Shaping a nanobody against DhaM

The surface we are looking at is an oily patch of leucine and valine, formed by helices and a neighbouring loop, with glutamates along its rim. It belongs to DhaM, the phosphoryl donor subunit of dihydroxyacetone kinase from Alicyclobacillus, and the binder that covers it is a nanobody. All the structures and binding outcomes here come from computation, and none is measured.

Here is the target: MDGAGIVIVSHSGKLSTGLAELLHQVAPNVQVAVASASSETLGTSAESIRSAIFEMPQSHHVIVLFDLGSSLLNAEVALELLDSATQARVHLVDAPLVEGAVAAAVALQSGLSWEEAVRQAQSARMTPKIAT

And here is the starting nanobody: QVQLQESGGGLVQAGGSLRLSCTYSGQTSNIVVVGWFRQAPGKERETVATILLRSGRTQYADAVKGRFTISRDNAKDTVYLEMNSLKPEDTAVYYCASLSRKSIYGPERNWGQGTQVTVSS

Modelled complex:
Amino acid sequence: MDGAGIVIVSHSGKLSTGLAELLHQVAPNVQVAVASASSETLGTSAESIRSAIFEMPQSHHVIVLFDLGSSLLNAEVALELLDSATQARVHLVDAPLVEGAVAAAVALQSGLSWEEAVRQAQSARMTPKIAT
Amino acid sequence: QVQLQESGGGLVQAGGSLRLSCTYSGQTSNIVVVGWFRQAPGKERETVATILLRSGRTQYADAVKGRFTISRDNAKDTVYLEMNSLKPEDTAVYYCASLSRKSIYGPERNWGQGTQVTVSS
């Protein structure tokens, strides 16, 4: 079965580092990398995201989670800069950053496939924090 | 190599409108994203707007949201910045920049020479 890791893309380096620490506590066997998404220079954030993706073994799928629209744009730039083989194993997931990352990490830690980890992260979009 | 040429800058009264153009040439099929940036005297260069050429997805600086629109015409190898409701604080040299696929380890950036926009009160 193909392995998988998680890349966290955030506008805030402290946010991404703190989330990575949380993931390590709840999913110690899941590989997590962080990347910053800055709007200060064209391409710098995309380079950081590409670097984080390449920290993962080439046999692994990569689940990419992001916080804001500028992080999304930079992640899309990063994907477009990859070769087609690498693009095929990288999955840009539309989920709330914290809830989605925890769901994906726990799924992977539990031995579920990368496809199921993606589905678990995506379902966090449908779970309101305030139930009424 | 990619070459960028800005045009459309000038003097305009506050509240007015201006349209900038960025025409790119050379190895244009490798361009992934184009952005507009600006630098006022004594200030750091800042992002104004960016657009992914394939998808058309855009991003704007907070200061220009609702007033500026970035768009692309891939048939003409041109990106536009429509600037409406201009304010004196929009006065700056506006630069076009592109990011291209060149290496698996890093993109290549190209910059235009800039076009002056001056907004008088």
């Amino acid at each position: 079965m193909d392995g998988a890791g998680i890349v966290i893309v955030s506008h805030s380096g402290k946010l991404s580092t703190g989330l990575a620490e949380l993931l390590h506590q709840v999913a110690p066997n899941v590989q997590v990398a962080v990347a910053s998404a800055s709007s200060e220079t064209l391409g710098t954030s995309a380079e950081s995201i590409r670097s984080a993706i390449f920290e993962m073994p080439q046999s692994h799928h990569v689940i990419v989670l992001f916080d804001l629209g500028s992080s999304l744009l930079n992640a899309e730039v990063a994907l477009e800069l990859l070769d087609s083989a690498t693009q095929a194993r990288v999955h840009l997931v539309d989920a709330p950053l914290v809830e989605g990352a925890v769901a994906a990490a726990v799924a992977l830690q539990s031995g579920l496939s990368w496809e199921e980890a993606v589905r678990q992260a995506q379902s966090a979009r449908m779970t309101p924090k305030i139930a009424t | 190599q990619v070459q960028l040429q800005e045009s459309g800058g000038g003097l305009v009264q506050a509240g007015g409108s201006l349209r900038l153009s960025c025409t790119y040439s050379g190895q244009t099929s490798n361009i992934v994203v184009v952005g507009w940036f600006r630098q006022a005297p004594g200030k750091e260069r800042e992002t104004v707007a960016t657009i992914l050429l394939r998808s058309g997805r855009t991003q704007y600086a907070d200061a220009v949201k609702g007033r500026f629109t970035i768009s692309r015409d891939n048939a003409k190898d041109t990106v536009y910045l429509e600037m409406n409701s201009l304010k004196p604080e929009d006065t700056a040299v506006y630069y076009c920049a592109s990011l291209s696929r060149k290496s698996i380890y890093g993109p290549e950036r190209n910059w235009g020479q800039g076009t002056q926009v001056t907004v008088s009160s």

Residues are numbered sequentially along each chain, with no antibody numbering scheme. At the outset, the nanobody's CDR1 lies against target Leu42, Val77 and Glu80, CDR2 covers the target's helix from Ser70 to Glu80, and CDR3 reaches target Leu42, Glu80 and Leu81. Every edit is made in the nanobody, and each mutant is compared with the parent sequence, meaning the best design so far.

We begin with V32H, which is predicted to be very harmful. In the parent sequence, Val32 of CDR1 rests against target Val77 and Glu80. With histidine there, the model cannot place the nanobody with confidence, so we have no new contacts to read. A larger, polar ring is plausibly a poor partner for the target's valine. We keep Val32.

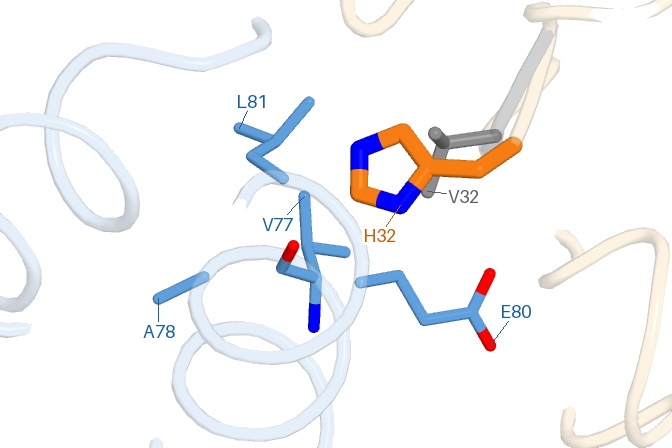
V32H laid onto the parent's pose near target Val77, Glu80 and Leu81, with the old side chain gray, the new one orange and the target's residues blue. Here and below, any dashes link polar atoms that lie close in one sampled model; some don't hold up in repeat predictions, and the text doesn't count them.

The next mutant combines R57Q and R109Y, and predicted affinity decreases sharply. Arg57 in CDR2 lies along target Leu72 and Leu73 and forms a salt bridge with target Glu76. Arg109 in CDR3 touches target Leu42 and hydrogen-bonds to its backbone. The mutant has no reliable pose. Removing positive charge beside an acidic rim may be the trouble, but we cannot say which edit matters more.

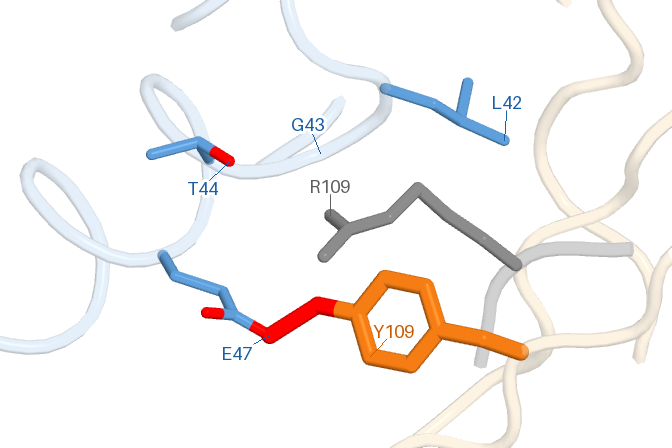
R109Y beside target Leu42, Gly43, Thr44 and Glu47.

Now take I104K, in CDR3, which is predicted to be helpful. Neither the isoleucine nor the lysine keeps a steady contact with the target, so the contacts do not explain the gain. Lysine may simply suit an exposed position better, or add a distant attraction to the target's glutamates. This mutant becomes the parent sequence.

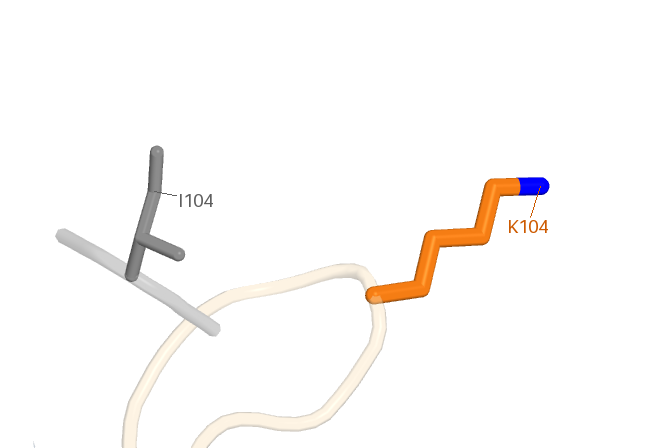
I104K, with the old binder laid onto the new pose and no target residue close enough to be drawn.

With R57K and L99V together, predicted affinity decreases steeply. The parent's Arg57 touches target Leu72 and pairs with Glu76, while its Leu99, in CDR3, leans on target Leu42. No dependable pose emerges for the mutant. Both edits look conservative, but lysine lacks arginine's broad charged tip, and valine is shorter than leucine. Either difference could be responsible.

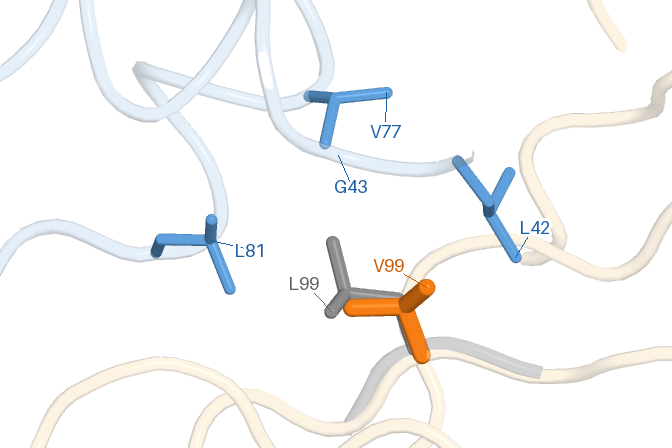
L99V laid onto the parent's pose near target Leu42, Gly43, Val77 and Leu81.

The pairing of A97L and S100T is predicted to be strongly harmful. These small CDR3 residues only graze the target, Ala97 at Leu42 and Ser100 at Leu81, yet the mutant cannot be docked convincingly. Perhaps the added bulk crowds the interface or reshapes the loop. A residue that makes little contact does not necessarily have room to grow.

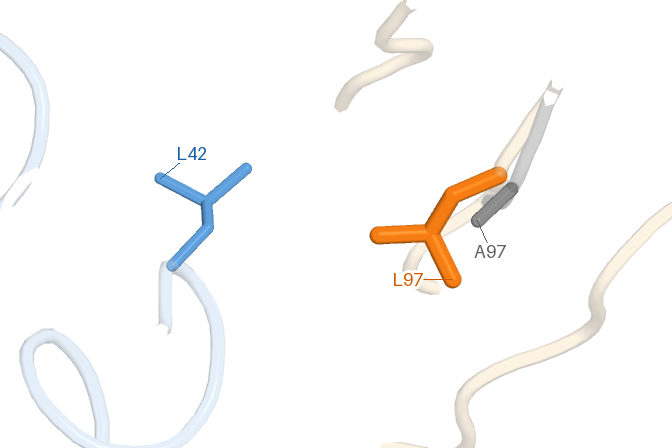
A97L next to target Leu42.

Next come V33D and Q59L, and there is a large decrease in predicted affinity. Val33 in CDR1 sits against target Leu42 and Val77, and Gln59 in CDR2 against target Gly69 and Ser70. The mutant's placement is uncertain. Aspartate would put a charge against hydrocarbon, while leucine would remove a polar group from beside a serine, so both edits are suspects.

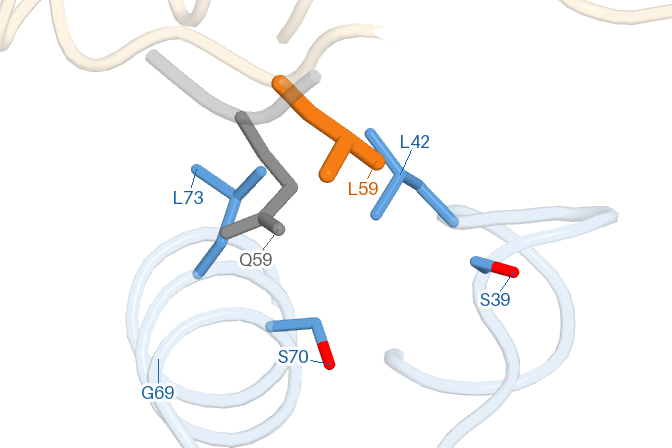
Q59L near target Ser39, Leu42, Gly69, Ser70 and Leu73.

A mutant carrying V33E and S98Y is predicted to be very harmful. Val33 again gives up its place against target Leu42 and Val77, and Ser98 of CDR3, which just brushes that leucine, becomes a bulky ring. No trustworthy pose results. Both acids at position 33 fit the idea that burying a charge here is costly, although each comes with another edit.

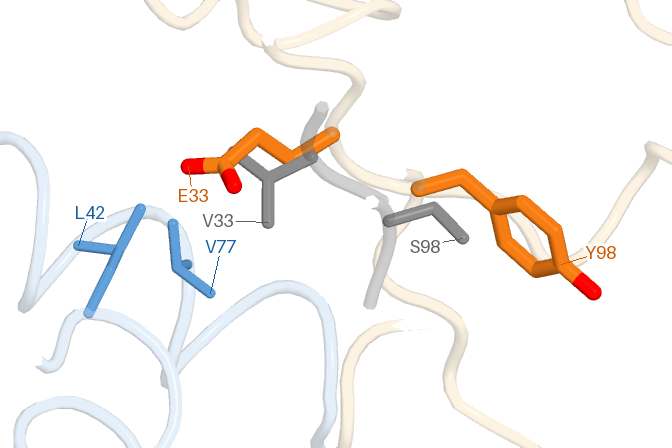
V33E and S98Y with target Leu42 and Val77.

T50D with A97V is predicted to be harmless, with no clear gain. Position 50 in CDR2 only skims target Leu42 and Leu73, whether it holds threonine or aspartate, which may be why an acid is tolerated there. Val97 meets target Leu42 more fully than alanine does, and the nanobody's framework residue Phe37 picks up target Thr41. The added contact brings no net benefit, and the parent sequence stands.

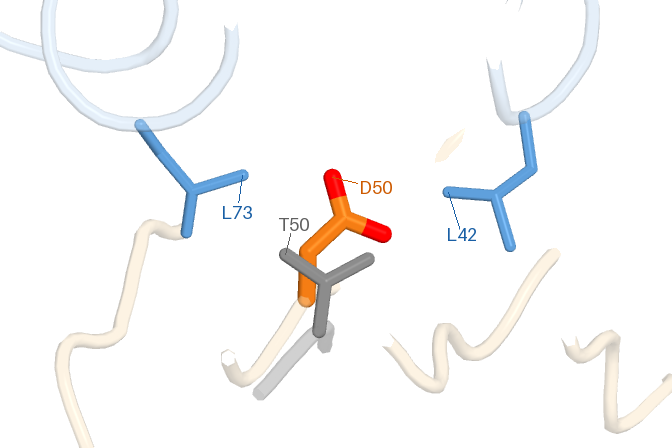
T50D near target Leu42 and Leu73.

When we make V32I and T58F, predicted affinity is essentially unchanged. Ile32 keeps the valine's contacts with target Val77 and Glu80 and extends to Leu81. Position 58 in CDR2 remains at the margin of target Leu73, even as phenylalanine. Position 32 seems to accept a slightly longer aliphatic side chain, but neither edit is carried forward.

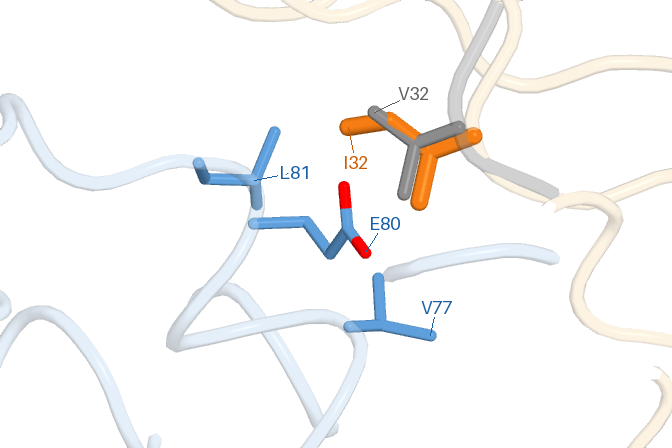
V32I with target Val77, Glu80 and Leu81.

For R54K with A97K, predicted affinity decreases. In the parent sequence, Arg54 of CDR2 lies against target Glu80 and forms a salt bridge with it, whereas Lys54 hardly reaches it. Lys97 presses on target Leu42, and the nanobody's Arg109 stops packing against that leucine. The lost salt bridge is a reasonable explanation, but so is a new charge beside the oily patch.

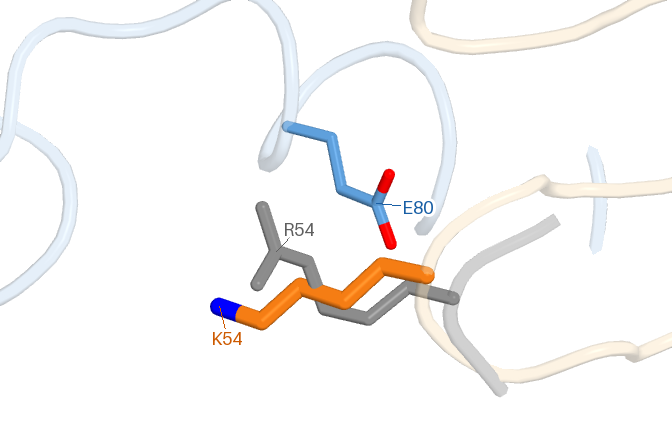
R54K beside target Glu80.

V32F, on its own, is predicted to be harmful. Like isoleucine, phenylalanine touches target Val77, Glu80 and Leu81, but now the nanobody's Leu52 loses its contact with Val77. The ring may be nudging CDR2 away from the helix. Taken with histidine and isoleucine, this suggests that position 32 prefers a compact, branched hydrocarbon to a ring.

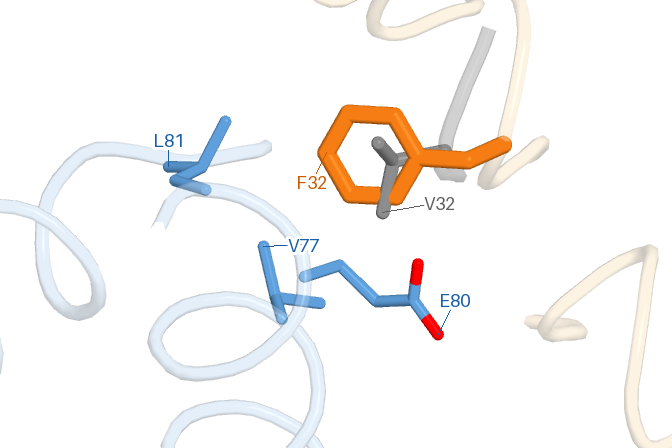
V32F with target Val77, Glu80 and Leu81.

We turn to L52Y and R109H, which together are predicted to be severely harmful. Leu52 in CDR2 nestles among target Leu73, Glu76 and Val77. Arg109, in the current parent, adds a salt bridge with target Glu47 to its hold on Leu42. The model finds no convincing arrangement for the mutant. Tyrosine may be too large for its place, and histidine is shorter than arginine and mostly uncharged.

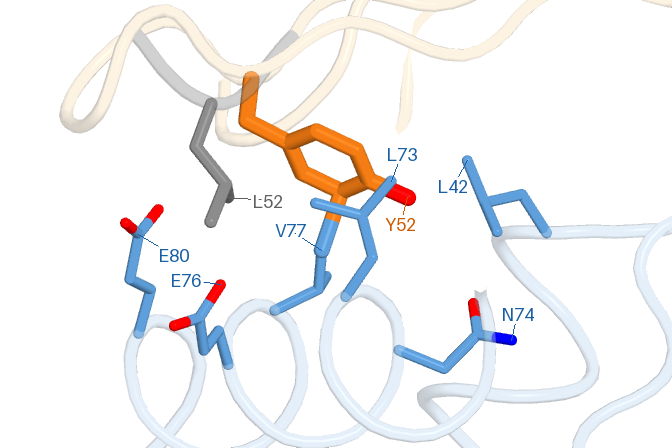
L52Y near target Leu42, Leu73, Glu76, Val77 and Glu80.

With V33L and L52I, predicted affinity increases. Leu33 meets target Leu42 and Val77, just as valine does. Ile52 holds on to target Leu73 and Val77, though not Glu76 in this model, and the nanobody's Leu99 gains contact with target Leu81. The likely reading is a snugger fit of hydrocarbon against hydrocarbon, although neither edit can claim the credit alone. Both join the parent sequence.

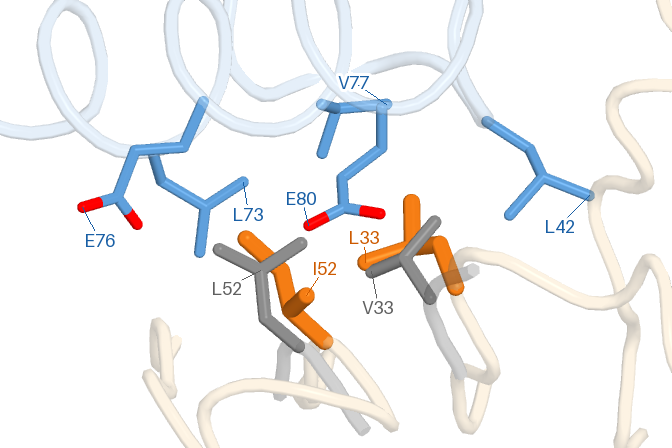
L52I and V33L with target Leu42, Leu73, Glu76, Val77 and Glu80.

In CDR3, R101K with P107V is predicted to be helpful. Arg101 makes a salt bridge and a backbone hydrogen bond with target Glu80. Lys101 gives these up, stays against target Leu81 and hydrogen-bonds to the backbone of target Leu82. Val107, like the proline, touches target Glu47 and Leu81.

Other contacts shift as well. The nanobody's Leu99 reaches target Gly43, its Lys104 meets target Phe54, and its Tyr105 makes a backbone hydrogen bond with target Arg50, while its Arg109 no longer packs against target Leu42. The loop appears to settle differently, perhaps because removing proline frees its backbone, but the edits are not tested separately. We carry both forward.

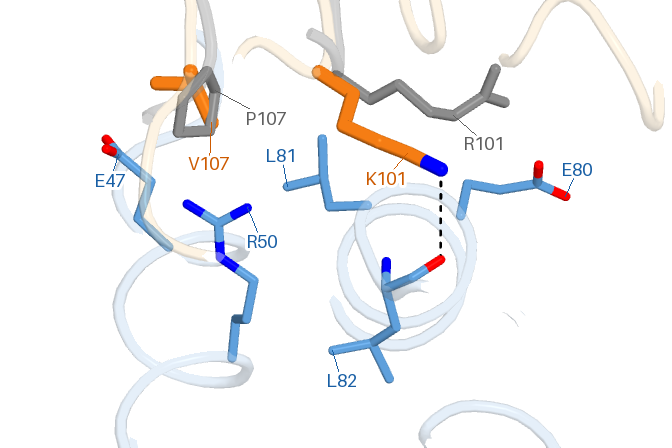
R101K and P107V with target Glu47, Arg50, Glu80, Leu81 and Leu82.

Then we have L33F and G106S, for which predicted affinity decreases. Phe33 adds target Leu73 to the leucine's contacts with Leu42 and Val77, and the nanobody's Arg109 regains its packing on target Leu42. However, the nanobody's Val32 loses target Val77, and its Arg57 loses target Leu72. Position 106 in CDR3 only grazes target Arg50 either way. The ring may wedge its neighbours away, or the loop may need glycine's flexibility.

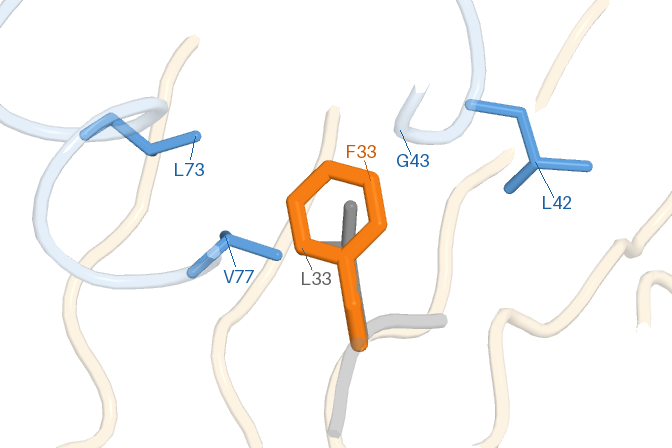
L33F near target Leu42, Gly43, Leu73 and Val77.

Y105N with R109N is predicted to be highly harmful. Asn105 keeps the tyrosine's backbone hydrogen bond with target Arg50 and still touches target Phe54. Asn109 keeps the hydrogen bond to the backbone of target Leu42, but cannot form the salt bridge with Glu47. The nanobody's Arg57 also slips off target Leu72, and its Lys104 off target Phe54. Preserving hydrogen bonds is apparently not enough when a charge and an aromatic ring go together.

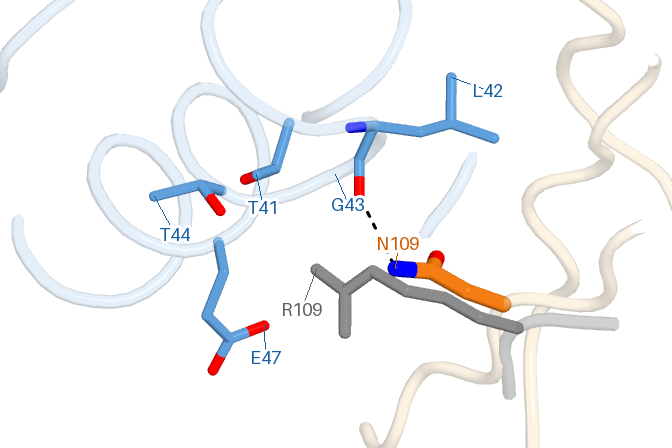
R109N beside target Thr41, Leu42, Gly43, Thr44 and Glu47.

The best design overall therefore carries V33L, L52I, R101K, I104K and P107V. Its predicted affinity is far higher than that of the starting nanobody, though confidence in the modelled interface is only moderate.

Here is its sequence: QVQLQESGGGLVQAGGSLRLSCTYSGQTSNIVLVGWFRQAPGKERETVATIILRSGRTQYADAVKGRFTISRDNAKDTVYLEMNSLKPEDTAVYYCASLSKKSKYGVERNWGQGTQVTVSS

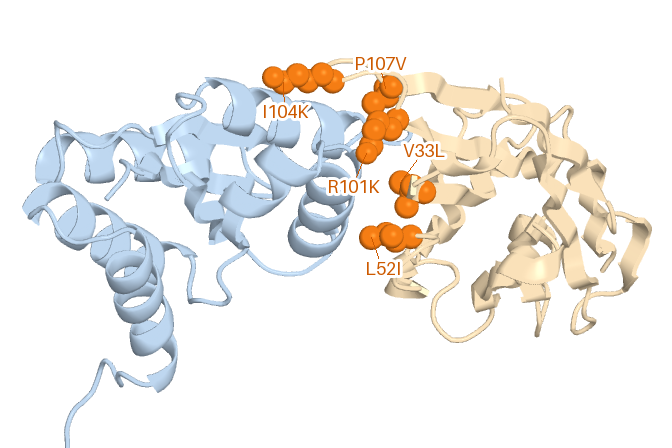
The final complex, with the target pale blue, the binder pale orange and the side chains that differ from the start shown as orange spheres.

So what does this target want? At the centre, the predictions favor medium-sized aliphatic side chains against target Leu42, Leu73, Val77 and Leu81. The nanobody supplies them with valine or isoleucine at 32, leucine at 33 and 99, isoleucine at 52 and valine at 107. Rings at 32, 33 or 52 and acids at 33 are best avoided, though only position 32 is tested on its own.

Around the rim, the predictions favor keeping the nanobody's Arg54, Arg57 and Arg109, which pair with target Glu80, Glu76 and Glu47 respectively. Every mutant that replaces one of them fares worse, even with lysine at 54 or 57, although a second edit is always present. In CDR3, they favor lysine at 101, near the backbone of target Leu82, and Lys104 and Tyr105 toward target Arg50 and Phe54. Throughout, they favor a side chain that fits without displacing its neighbours over one that merely touches more of the target.